The target is a DUF4325 domain-containing protein from Pseudomonadota, and the binder is an antibody Fv made of two chains, VH and VL, each numbered sequentially from its first residue.

Target sequence: MSDVFLAKEFSRHPAGRYKKDGPYSGELFREKYLIPAVDHREAIVVHLDGARGYGSSFLEEAFGGLVRMYSKETVEKFILLDSRDDNLLQRIKSYMQNAKGSDTSPKTRWFGV

Starting design, the first baseline: VH: EVQLVQSGAEVKKPGASVKVSCKASGYTFTRHAFYWVRQAPGQGLEWIGEILPVTNNINFNEKFKSRATLTVDTSTSTAYLELSSLRSEDTAVYYCARPDSFEYWGQGTLVTVSS VL: DIQMTQSPSSLSASVGDRVTITCKASQNIKKNLAWFQQKPGKAPKGLIRSGSTLESGVPSRFSGSGSGTDFTLTISSLQPEDFATYYCQQYYSSPYTFGQGTKVEIK

Predicted complex (target, then binder):
């Protein structure tokens, strides 16, 4: 099982949605760490503690953006989250559940229940 | 290097069960999902299911869900497919595969179901 | 279930020909598509993943394109070892369905 320690290996100050927004964006984190794991159907543990905080744009682009490229089923299977901050975990889960993409209309409900 | 070695051919009667094994070597067994796929004689490929050993996360083709069981034994690096209530249309070659590269397939296990 | 429809079901071609096989998904699968080659009596062999990414050791005459619902496998100059059956598979949503296959035969 691959592990990525975001604060150590990527940034203590992750910020911004797209690569054009800065050097530690959600888009870049997704491309560097998350996409390879999903493409190879290999489980990865993302350790989120130790960063100075996570903005909504960063989290939504990294994790919601991943669901837009794959499926929620696939992302949840291979991207395992670790944090002592339950509110952070719930925020990320919500972004994955509410992600919208080209495979759905804007008015289609995303919830599987 | 990476190898998936399957158990030998089986001949079964209708109503019996079969358990096919797939022993993995050359990589970290728990980190990668396993596919099970079958191919009836002269037919195309049919996906049965996938198991991720580290979490025991299983996805099934609903066609097989009531009769199929996917398991792993991490101590022996072996994945198993068990298919019960066999019918003649279950006659096929059964493959295990590691889906990430699609280059790592077992050699196949012929299961023949006949009276 | 997402249905995968390949075209053609079979084709005859000569060495050196350009061969194109298409695969159509019943719904948007993004780029979550793989191509496989299978020779008689052998396990399938992966060629392409993610719609266009060539697997290691696969000759550069193979290429994949498309996203969404329409995907193409192209063999730019057919070789004797390329006579086989080709399958697409979606891995966007379970069950991860295969196309029915395209048999490429020598003319």
């Amino acid at each position: 099982m691959s592990d990525v320690f975001l604060a150590k290996e990527f940034s203590r100050h992750p910020a911004g949605r797209y690569k054009k927004d800065g050097p530690y964006s959600g888009e870049l984190f997704r491309e560097k760490y998350l996409i390879p794991a999903v493409d190879h159907r290999e489980a990865i543990v993302v350790h989120l503690d130790g960063a100075r905080g996570y903005g909504s744009s960063f989290l939504e682009e990294a994790f919601g953006g991943l669901v837009r490229m794959y499926s929620k089923e696939t992302v949840e299977k291979f991207i395992l989250l670790d944090s002592r901050d339950d509110n952070l975990l719930q925020r990320i889960k919500s972004y994955m559940q509410n992600a919208k993409g080209s495979d759905t209309s804007p008015k289609t409900r995303w919830f599987g229940v | 290097e990476v190898q998936l070695v399957q158990s030998g051919a089986e001949v079964k009667k209708p109503g019996a069960s079969v358990k096919v094994s797939c022993k993995a070597s050359g990589y970290t067994f728990t980190r990668h999902a396993f596919y099970w796929v079958r191919q009836a004689p002269g037919q195309g490929l049919e996906w049965i299911g996938e198991i991720l050993p580290v979490t025991n996360n299983i996805n099934f083709n609903e066609k097989f869900k009531s009769r199929a069981t996917l398991t792993v034994d991490t101590s022996t690096s072996t994945a198993y497919l068990e298919l019960s209530s066999l019918r003649s249309e279950d006659t096929a070659v059964y493959y295990c595969a590691r889906p990430d590269s699609f280059e790592y397939w077992g050699q196949g296990t012929l299961v023949t179901v006949s009276s | 279930d997402i249905q995968m429809t390949q075209s053609p079901s079979s084709l005859s071609a000569s060495v050196g020909d350009r061969v194109t096989i298409t695969c159509k998904a019943s719904q948007n699968i993004k780029k979550n598509l793989a191509w496989f080659q299978q020779k008689p009596g052998k396990a399938p062999k992966g060629l392409i993943r993610s719609g266009s990414t060539l697997e290691s050791g696969v000759p550069s005459r193979f290429s994949g394109s498309g996203s969404g619902t329409d995907f193409t496998l192209t063999i730019s100059s057919l070789q004797p070892e390329d006579f086989a059956t080709y399958y697409c598979q979606q891995y966007y949503s379970s069950p991860y369905t295969f196309g029915q296959g395209t048999k490429v035969e020598i003319k």

Every structure and binding effect described here came from computation; none was measured.

The first variant carried two replacements, VH T55N and VL R49L. Computed for T55N with R49L: weaker binding to the target. In the baseline, T55 in CDR-H2 packed against the target's L80, and R49, a VL framework residue, hydrogen-bonded to the target's H40. N55 only grazed L80, and L49 made no more than slight contact with D39 and H40. Leucine's side chain cannot hydrogen-bond, which may explain part of the loss, though the two changes were not separated. The baseline stayed as it was.

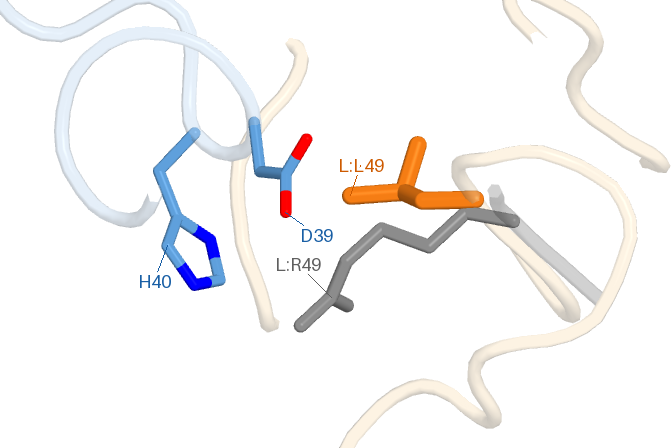
VL R49L beside target residues D39 and H40, with the old side chain in gray, the new one in orange and the target in blue. In every panel, a dashed line is a polar contact in that particular model; the text follows the consensus of the predictions, so the two can differ.

The next variant combined VH P99D with VL N28V. With P99D and N28V, binding was predicted to come out far weaker than for the baseline. P99, in CDR-H3, had packed on the target's R41, while N28, in CDR-L1, had no lasting contact. The model could not place this variant reliably, so its new contacts cannot be read. An acidic residue might have been expected to suit R41, but the prediction gave no sign of that benefit. The baseline was kept.

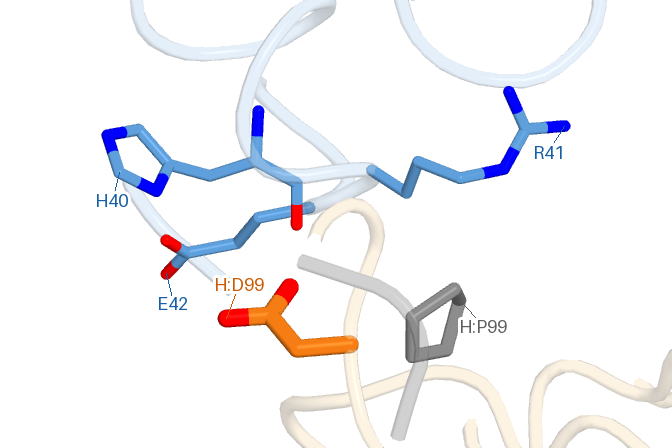
VH P99D laid onto the earlier design's pose, near target residues H40, R41 and E42.

N28V came up again, this time with VL Y91F. Against the baseline, the N28V and Y91F variant was predicted to tie on affinity. V28 still had no steady partner on the target, and F91, in CDR-L3, touched R41 and T74 as lightly as Y91 had. Phenylalanine keeps tyrosine's aromatic ring and loses only the hydroxyl, so a small effect is plausible. Elsewhere, VL K30 gained a hydrogen bond to the backbone of V67 and packing on R68, and the backbone of VL S94 bonded to E73, without a predicted gain in affinity. Because N28V was tolerated here, P99D becomes the likelier source of the previous variant's loss. The baseline did not change.

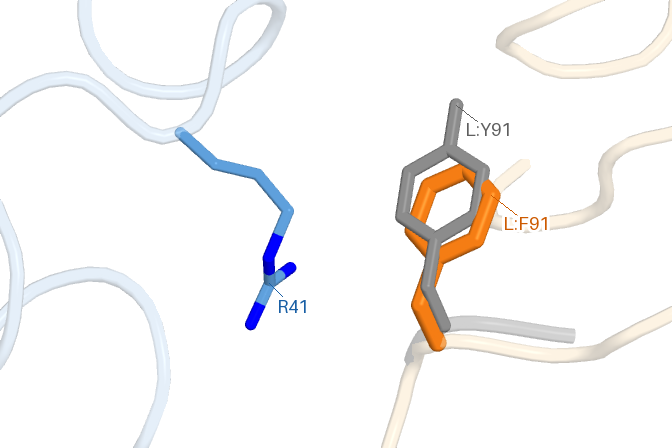
VL Y91F next to target residue R41.

The fourth variant held VH T55P and VL Y92H. The T55P and Y92H change seemed, by prediction, to hurt badly. P55 merely brushed L80. H92, in CDR-L3, kept its backbone hydrogen bond to S71 and its packing there, but lost the packing on Y70 that Y92 had made. Other contacts went too: VH N57 no longer hydrogen-bonded to K77, and VL Y96 lost both its hydrogen bond to R41 and its packing there. Proline's rigid ring may have disturbed CDR-H2, which would fit the loss at nearby N57. The baseline remained in place.

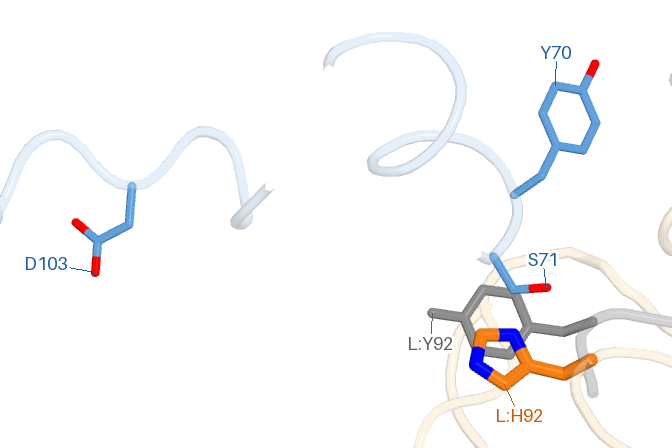
VL Y92H with target residues Y70, S71 and D103.

VH L52I and VL Y96K were then tried together. Computed for L52I with Y96K: much weaker binding to the target. L52, in CDR-H2, had packed on A43, K77 and F78, and Y96, in CDR-L3, had both hydrogen-bonded to R41 and packed on it. No trustworthy placement emerged for the variant. Lysine at position 96 would bring a positive charge towards the positively charged R41, a likely source of repulsion, but L52I may also have contributed. The baseline was unchanged.

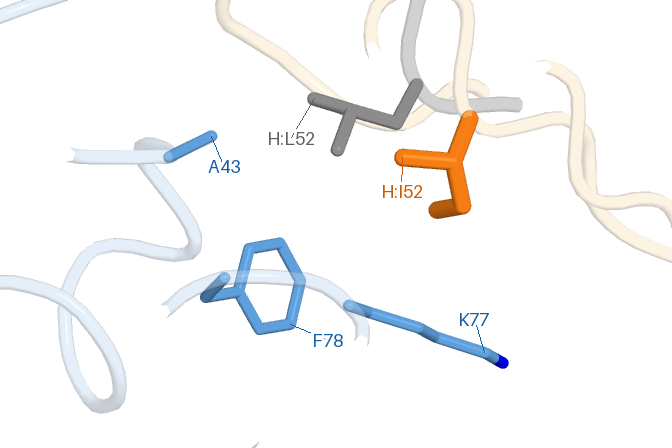
VH L52I facing target residues A43, K77 and F78.

Position 52 changed again in a variant with VH L52R and VL N32H. With L52R and N32H, binding was predicted to come out far weaker than for the baseline. Besides the L52 contacts already described, this variant put at risk those of N32 in CDR-L1, whose side chain hydrogen-bonded to the backbone of M69 and packed on Y70. The model again gave no dependable pose. Arginine would set a positive charge near K77 where leucine had offered a greasy surface, a probable mismatch, though N32H could share the blame. Neither replacement was carried forward.

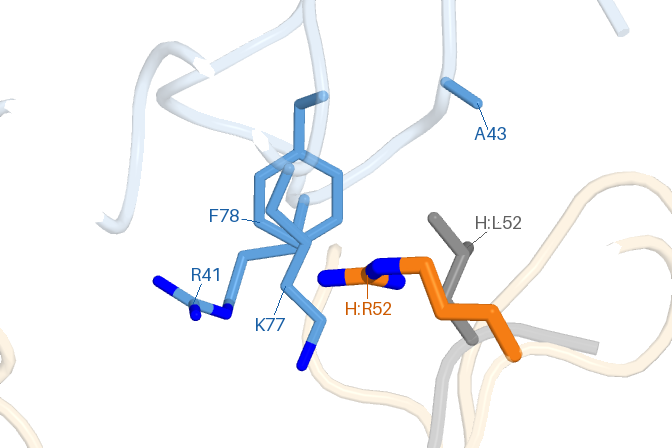
VH L52R laid onto the earlier design's pose, near target residues R41, A43, K77 and F78.

VH L52Y came next, paired with VL Y96L. Against the baseline, the L52Y and Y96L variant was predicted to lose heavily on affinity. Its pose was also too uncertain to interpret. Tyrosine is considerably larger than leucine and may not have fitted beside A43, K77 and F78, while leucine at 96 could not supply the hydrogen bond to R41 that tyrosine had made. The two effects cannot be told apart. The baseline stood.

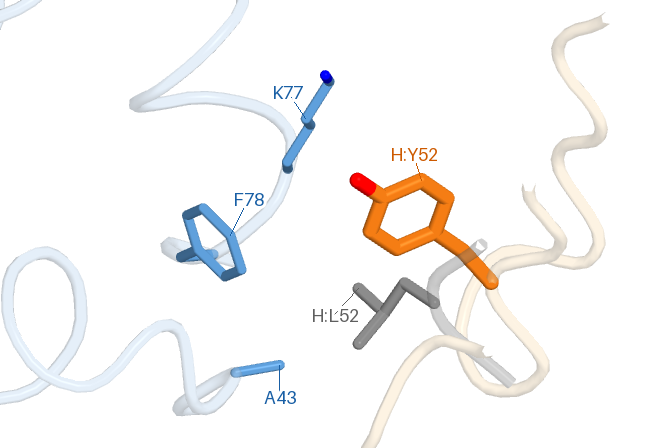
VH L52Y facing target residues A43, K77 and F78.

The eighth variant carried VL K30L and VL S94T. The K30L and S94T change seemed, by prediction, to help. K30, in CDR-L1, had hydrogen-bonded to the backbone of R68 and packed on M69. L30 gave up that hydrogen bond but packed on both M69 and Y70, where its greasy side chain is a reasonable match. In CDR-L3, S94 had only skimmed E73, whereas T94 packed on it and hydrogen-bonded to it through both backbone and side chain. The backbone of VL Y92 also gained a bond to T74. These gains came despite the loss of the backbone pairing between VH A33 and R41 and of N57's bond to K77. Both replacements were carried forward into a new baseline, with credit shared between them.

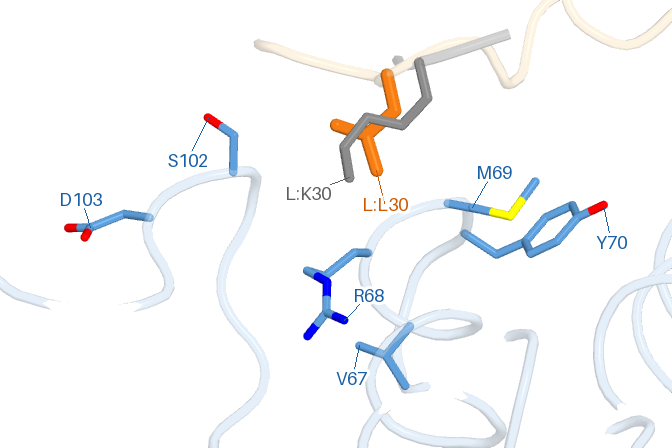
VL K30L among target residues V67, R68, M69, Y70, S102 and D103.

On that baseline, VH R31K and VH L52N were tested. Computed for R31K with L52N: much weaker binding to the target. R31, in CDR-H1, had formed a salt bridge with D3 and hydrogen bonds with the backbone of A43, while L52 packed on K77 and F78. The model lost confidence in how the variant sat. Lysine preserves the positive charge at 31, but asparagine is polar where leucine had met the aromatic F78, so L52N is a plausible culprit, not a proven one. The baseline was retained.

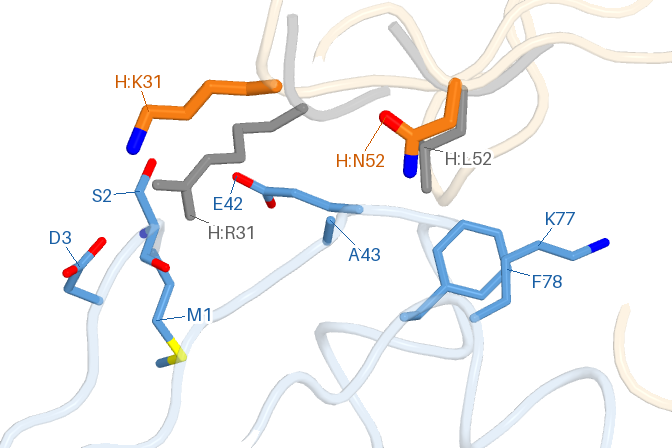
VH R31K and L52N laid onto the earlier design's pose, near target residues M1, S2, D3, E42, A43, K77 and F78.

VH D100S and VL L30P followed. With D100S and L30P, binding was predicted to come out weaker than for the baseline. S100, in CDR-H3, still packed on H40 but lost the hydrogen bond D100 had made. P30 only lightly touched R68 and M69, perhaps because proline is more compact than leucine. T94 lost its backbone bond to E73 and its packing there, and Y92 lost its backbone bond to T74. New hydrogen bonds from VH N59 to K77 and VL S50 to D39 did not make up the difference. The baseline stayed put.

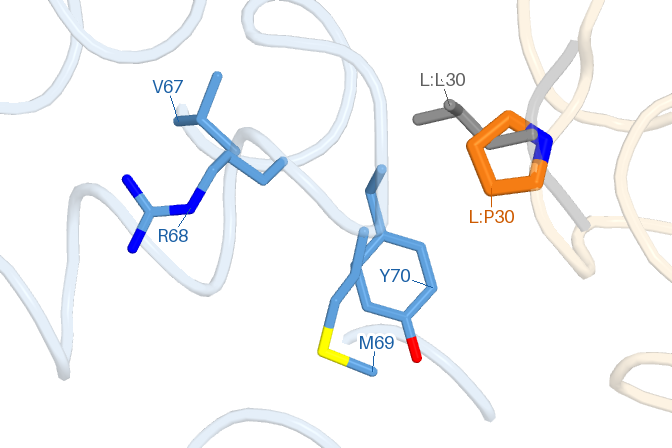
VL L30P with target residues V67, R68, M69 and Y70.

Two neighbours in CDR-L3 changed next, VL Y91N and VL Y92D. Against the baseline, the Y91N and Y92D variant was predicted to tie on affinity. N91 packed on R41 and made a backbone hydrogen bond to it, where Y91 had made only slight contact. D92 kept the backbone bond to S71 but lost the one to T74 and the aromatic packing on Y70 and S71. VL R49 also formed a salt bridge with D39, and S50 a hydrogen bond. Gains and losses may have cancelled out. The baseline was not replaced.

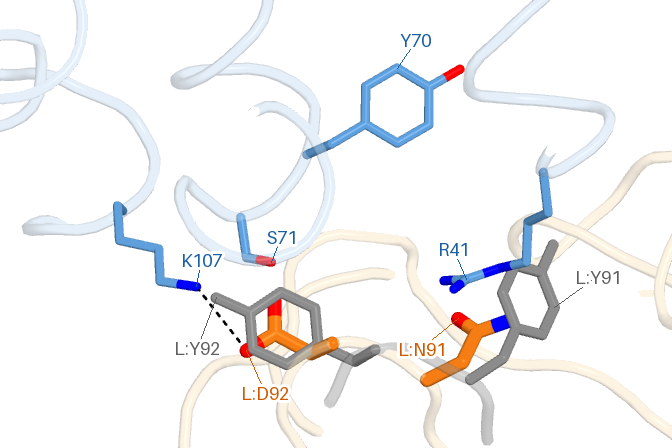
VL Y91N and Y92D near target residues R41, Y70, S71 and K107.

The twelfth variant joined VH A33L with VH D100G. The A33L and D100G change seemed, by prediction, to help. A33, in CDR-H1, had packed on F78; L33 packed on both F78 and R41 and restored the backbone pairing with R41. Leucine's larger greasy surface is a sensible match for F78. G100 gave up D100's hydrogen bond and packing on H40, while neighbouring S101 gained a backbone pairing with D39. Both replacements joined K30L and S94T in the new baseline, and their separate shares are unknown.

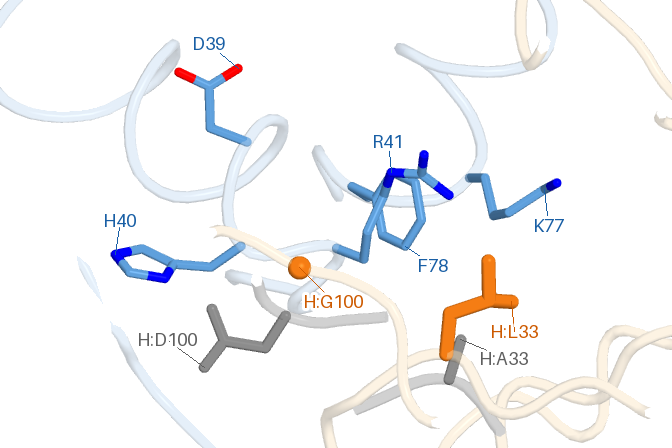
VH A33L and D100G with target residues D39, H40, R41, K77 and F78.

VH E50D and VL T94I were tried on this design. Computed for E50D with T94I: much weaker binding to the target. E50, in CDR-H2, had formed a salt bridge with K77 while lying near the like-charged E73; D50 kept the salt bridge. I94 barely met E73, losing the packing and both hydrogen bonds, and VL Y96 lost its bond to K77. Isoleucine lacks threonine's hydroxyl, so T94I is a likely contributor, though the shorter D50 cannot be cleared. The baseline was left alone.

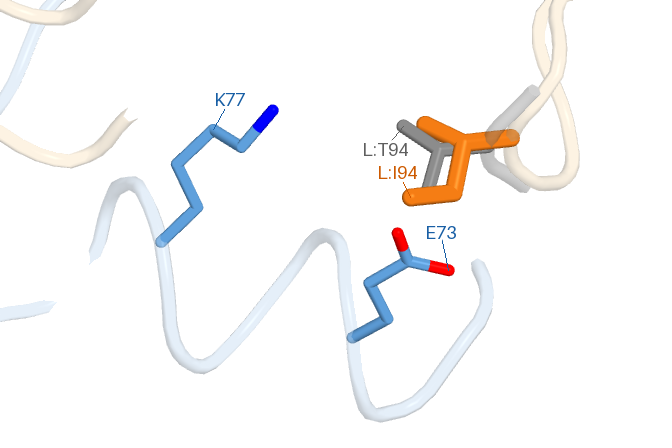
VL T94I near target residues E73 and K77.

Another variant carried VL L30Y and VL S93G. With L30Y and S93G, binding was predicted to come out about equal to the baseline. Y30 exchanged L30's packing on M69 and Y70 for packing on R68, M69 and K100, its broad aromatic ring perhaps compensating for the lost Y70 contact. G93 touched E73 as faintly as S93 had. Three contacts elsewhere vanished: T55 on L80, the S101 pairing with D39, and Y96's bond to K77. The contacts alone would have suggested a loss. The baseline held.

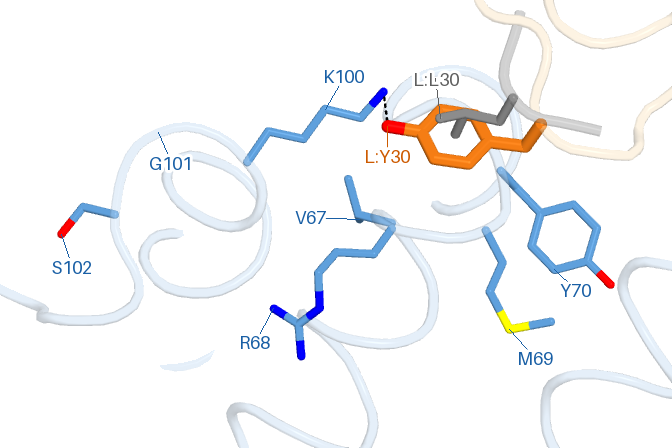
VL L30Y among target residues V67, R68, M69, Y70, K100, G101 and S102.

VH T55V and VL R49M were also paired. Against the baseline, the T55V and R49M variant was predicted to tie on affinity. V55 had only a faint contact with L80, although valine is close to threonine in size. R49 no longer had a steady partner in this baseline, so little was lost there, and M49 packed on D39. The side chain of S101 also gained a hydrogen bond to the backbone of D39. The baseline kept its place.

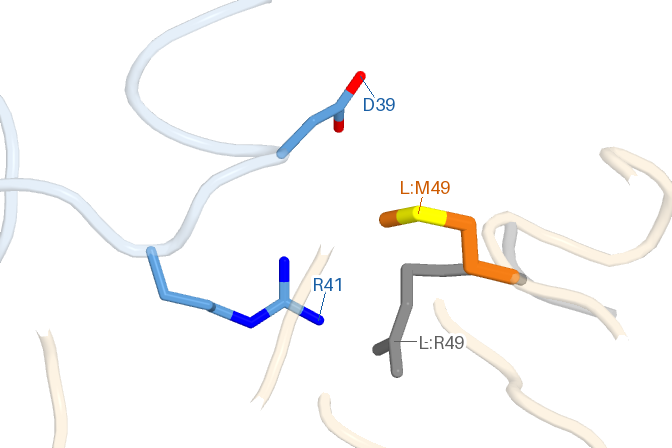
VL R49M near target residues D39 and R41.

The best design overall was therefore the baseline carrying VH A33L and D100G with VL K30L and S94T, predicted to bind far more strongly than the starting design: VH: EVQLVQSGAEVKKPGASVKVSCKASGYTFTRHLFYWVRQAPGQGLEWIGEILPVTNNINFNEKFKSRATLTVDTSTSTAYLELSSLRSEDTAVYYCARPGSFEYWGQGTLVTVSS VL: DIQMTQSPSSLSASVGDRVTITCKASQNILKNLAWFQQKPGKAPKGLIRSGSTLESGVPSRFSGSGSGTDFTLTISSLQPEDFATYYCQQYYSTPYTFGQGTKVEIK

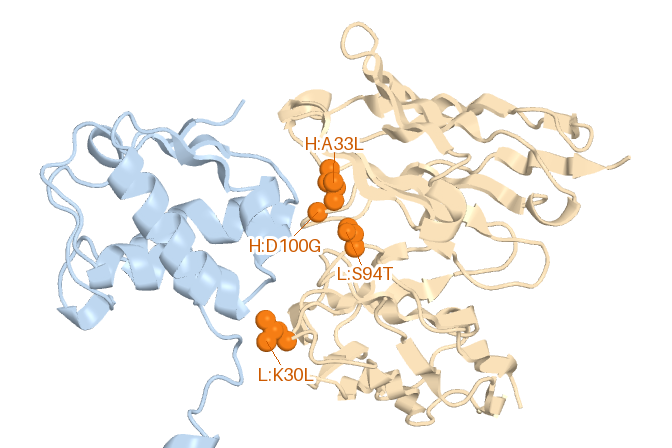
The whole final complex, with the target in pale blue, the binder in pale orange and the side chains that differ from the start shown as orange spheres.

What the predictions favor for this target is a greasy centre framed by polar and charged contacts. At VH 52, leucine packs on K77 and F78; isoleucine, arginine, tyrosine and asparagine all appeared in much weaker variants, so leucine is the safest choice, even though each had a partner change. Leucine at VH 33 adds packing on F78 and R41. At VL 30, leucine or tyrosine can lie against M69, whereas proline came with a loss.

Around that centre, a side chain at VL 94 that can hydrogen-bond to E73 is favored, with threonine the best supported and isoleucine a risk. An acid at VH 50 can pair with K77, and glutamate is the safer length. Tyrosine at VL 96 can hydrogen-bond to R41 or K77; lysine and leucine there came with large losses, though always alongside a change at VH 52. VH P99 and VL N32 are also best left alone, the evidence being stronger for P99.

Other positions look more forgiving. VL 91 accepted phenylalanine and asparagine, and VL 92 accepted aspartate but not clearly histidine. VH 55 tolerated valine, while proline there is best avoided. Glycine at VH 100 was compatible with a gain, so the D100 contact with H40 seems dispensable. Lastly, contact counts are an imperfect guide: several variants gained or lost contacts with no predicted change in affinity.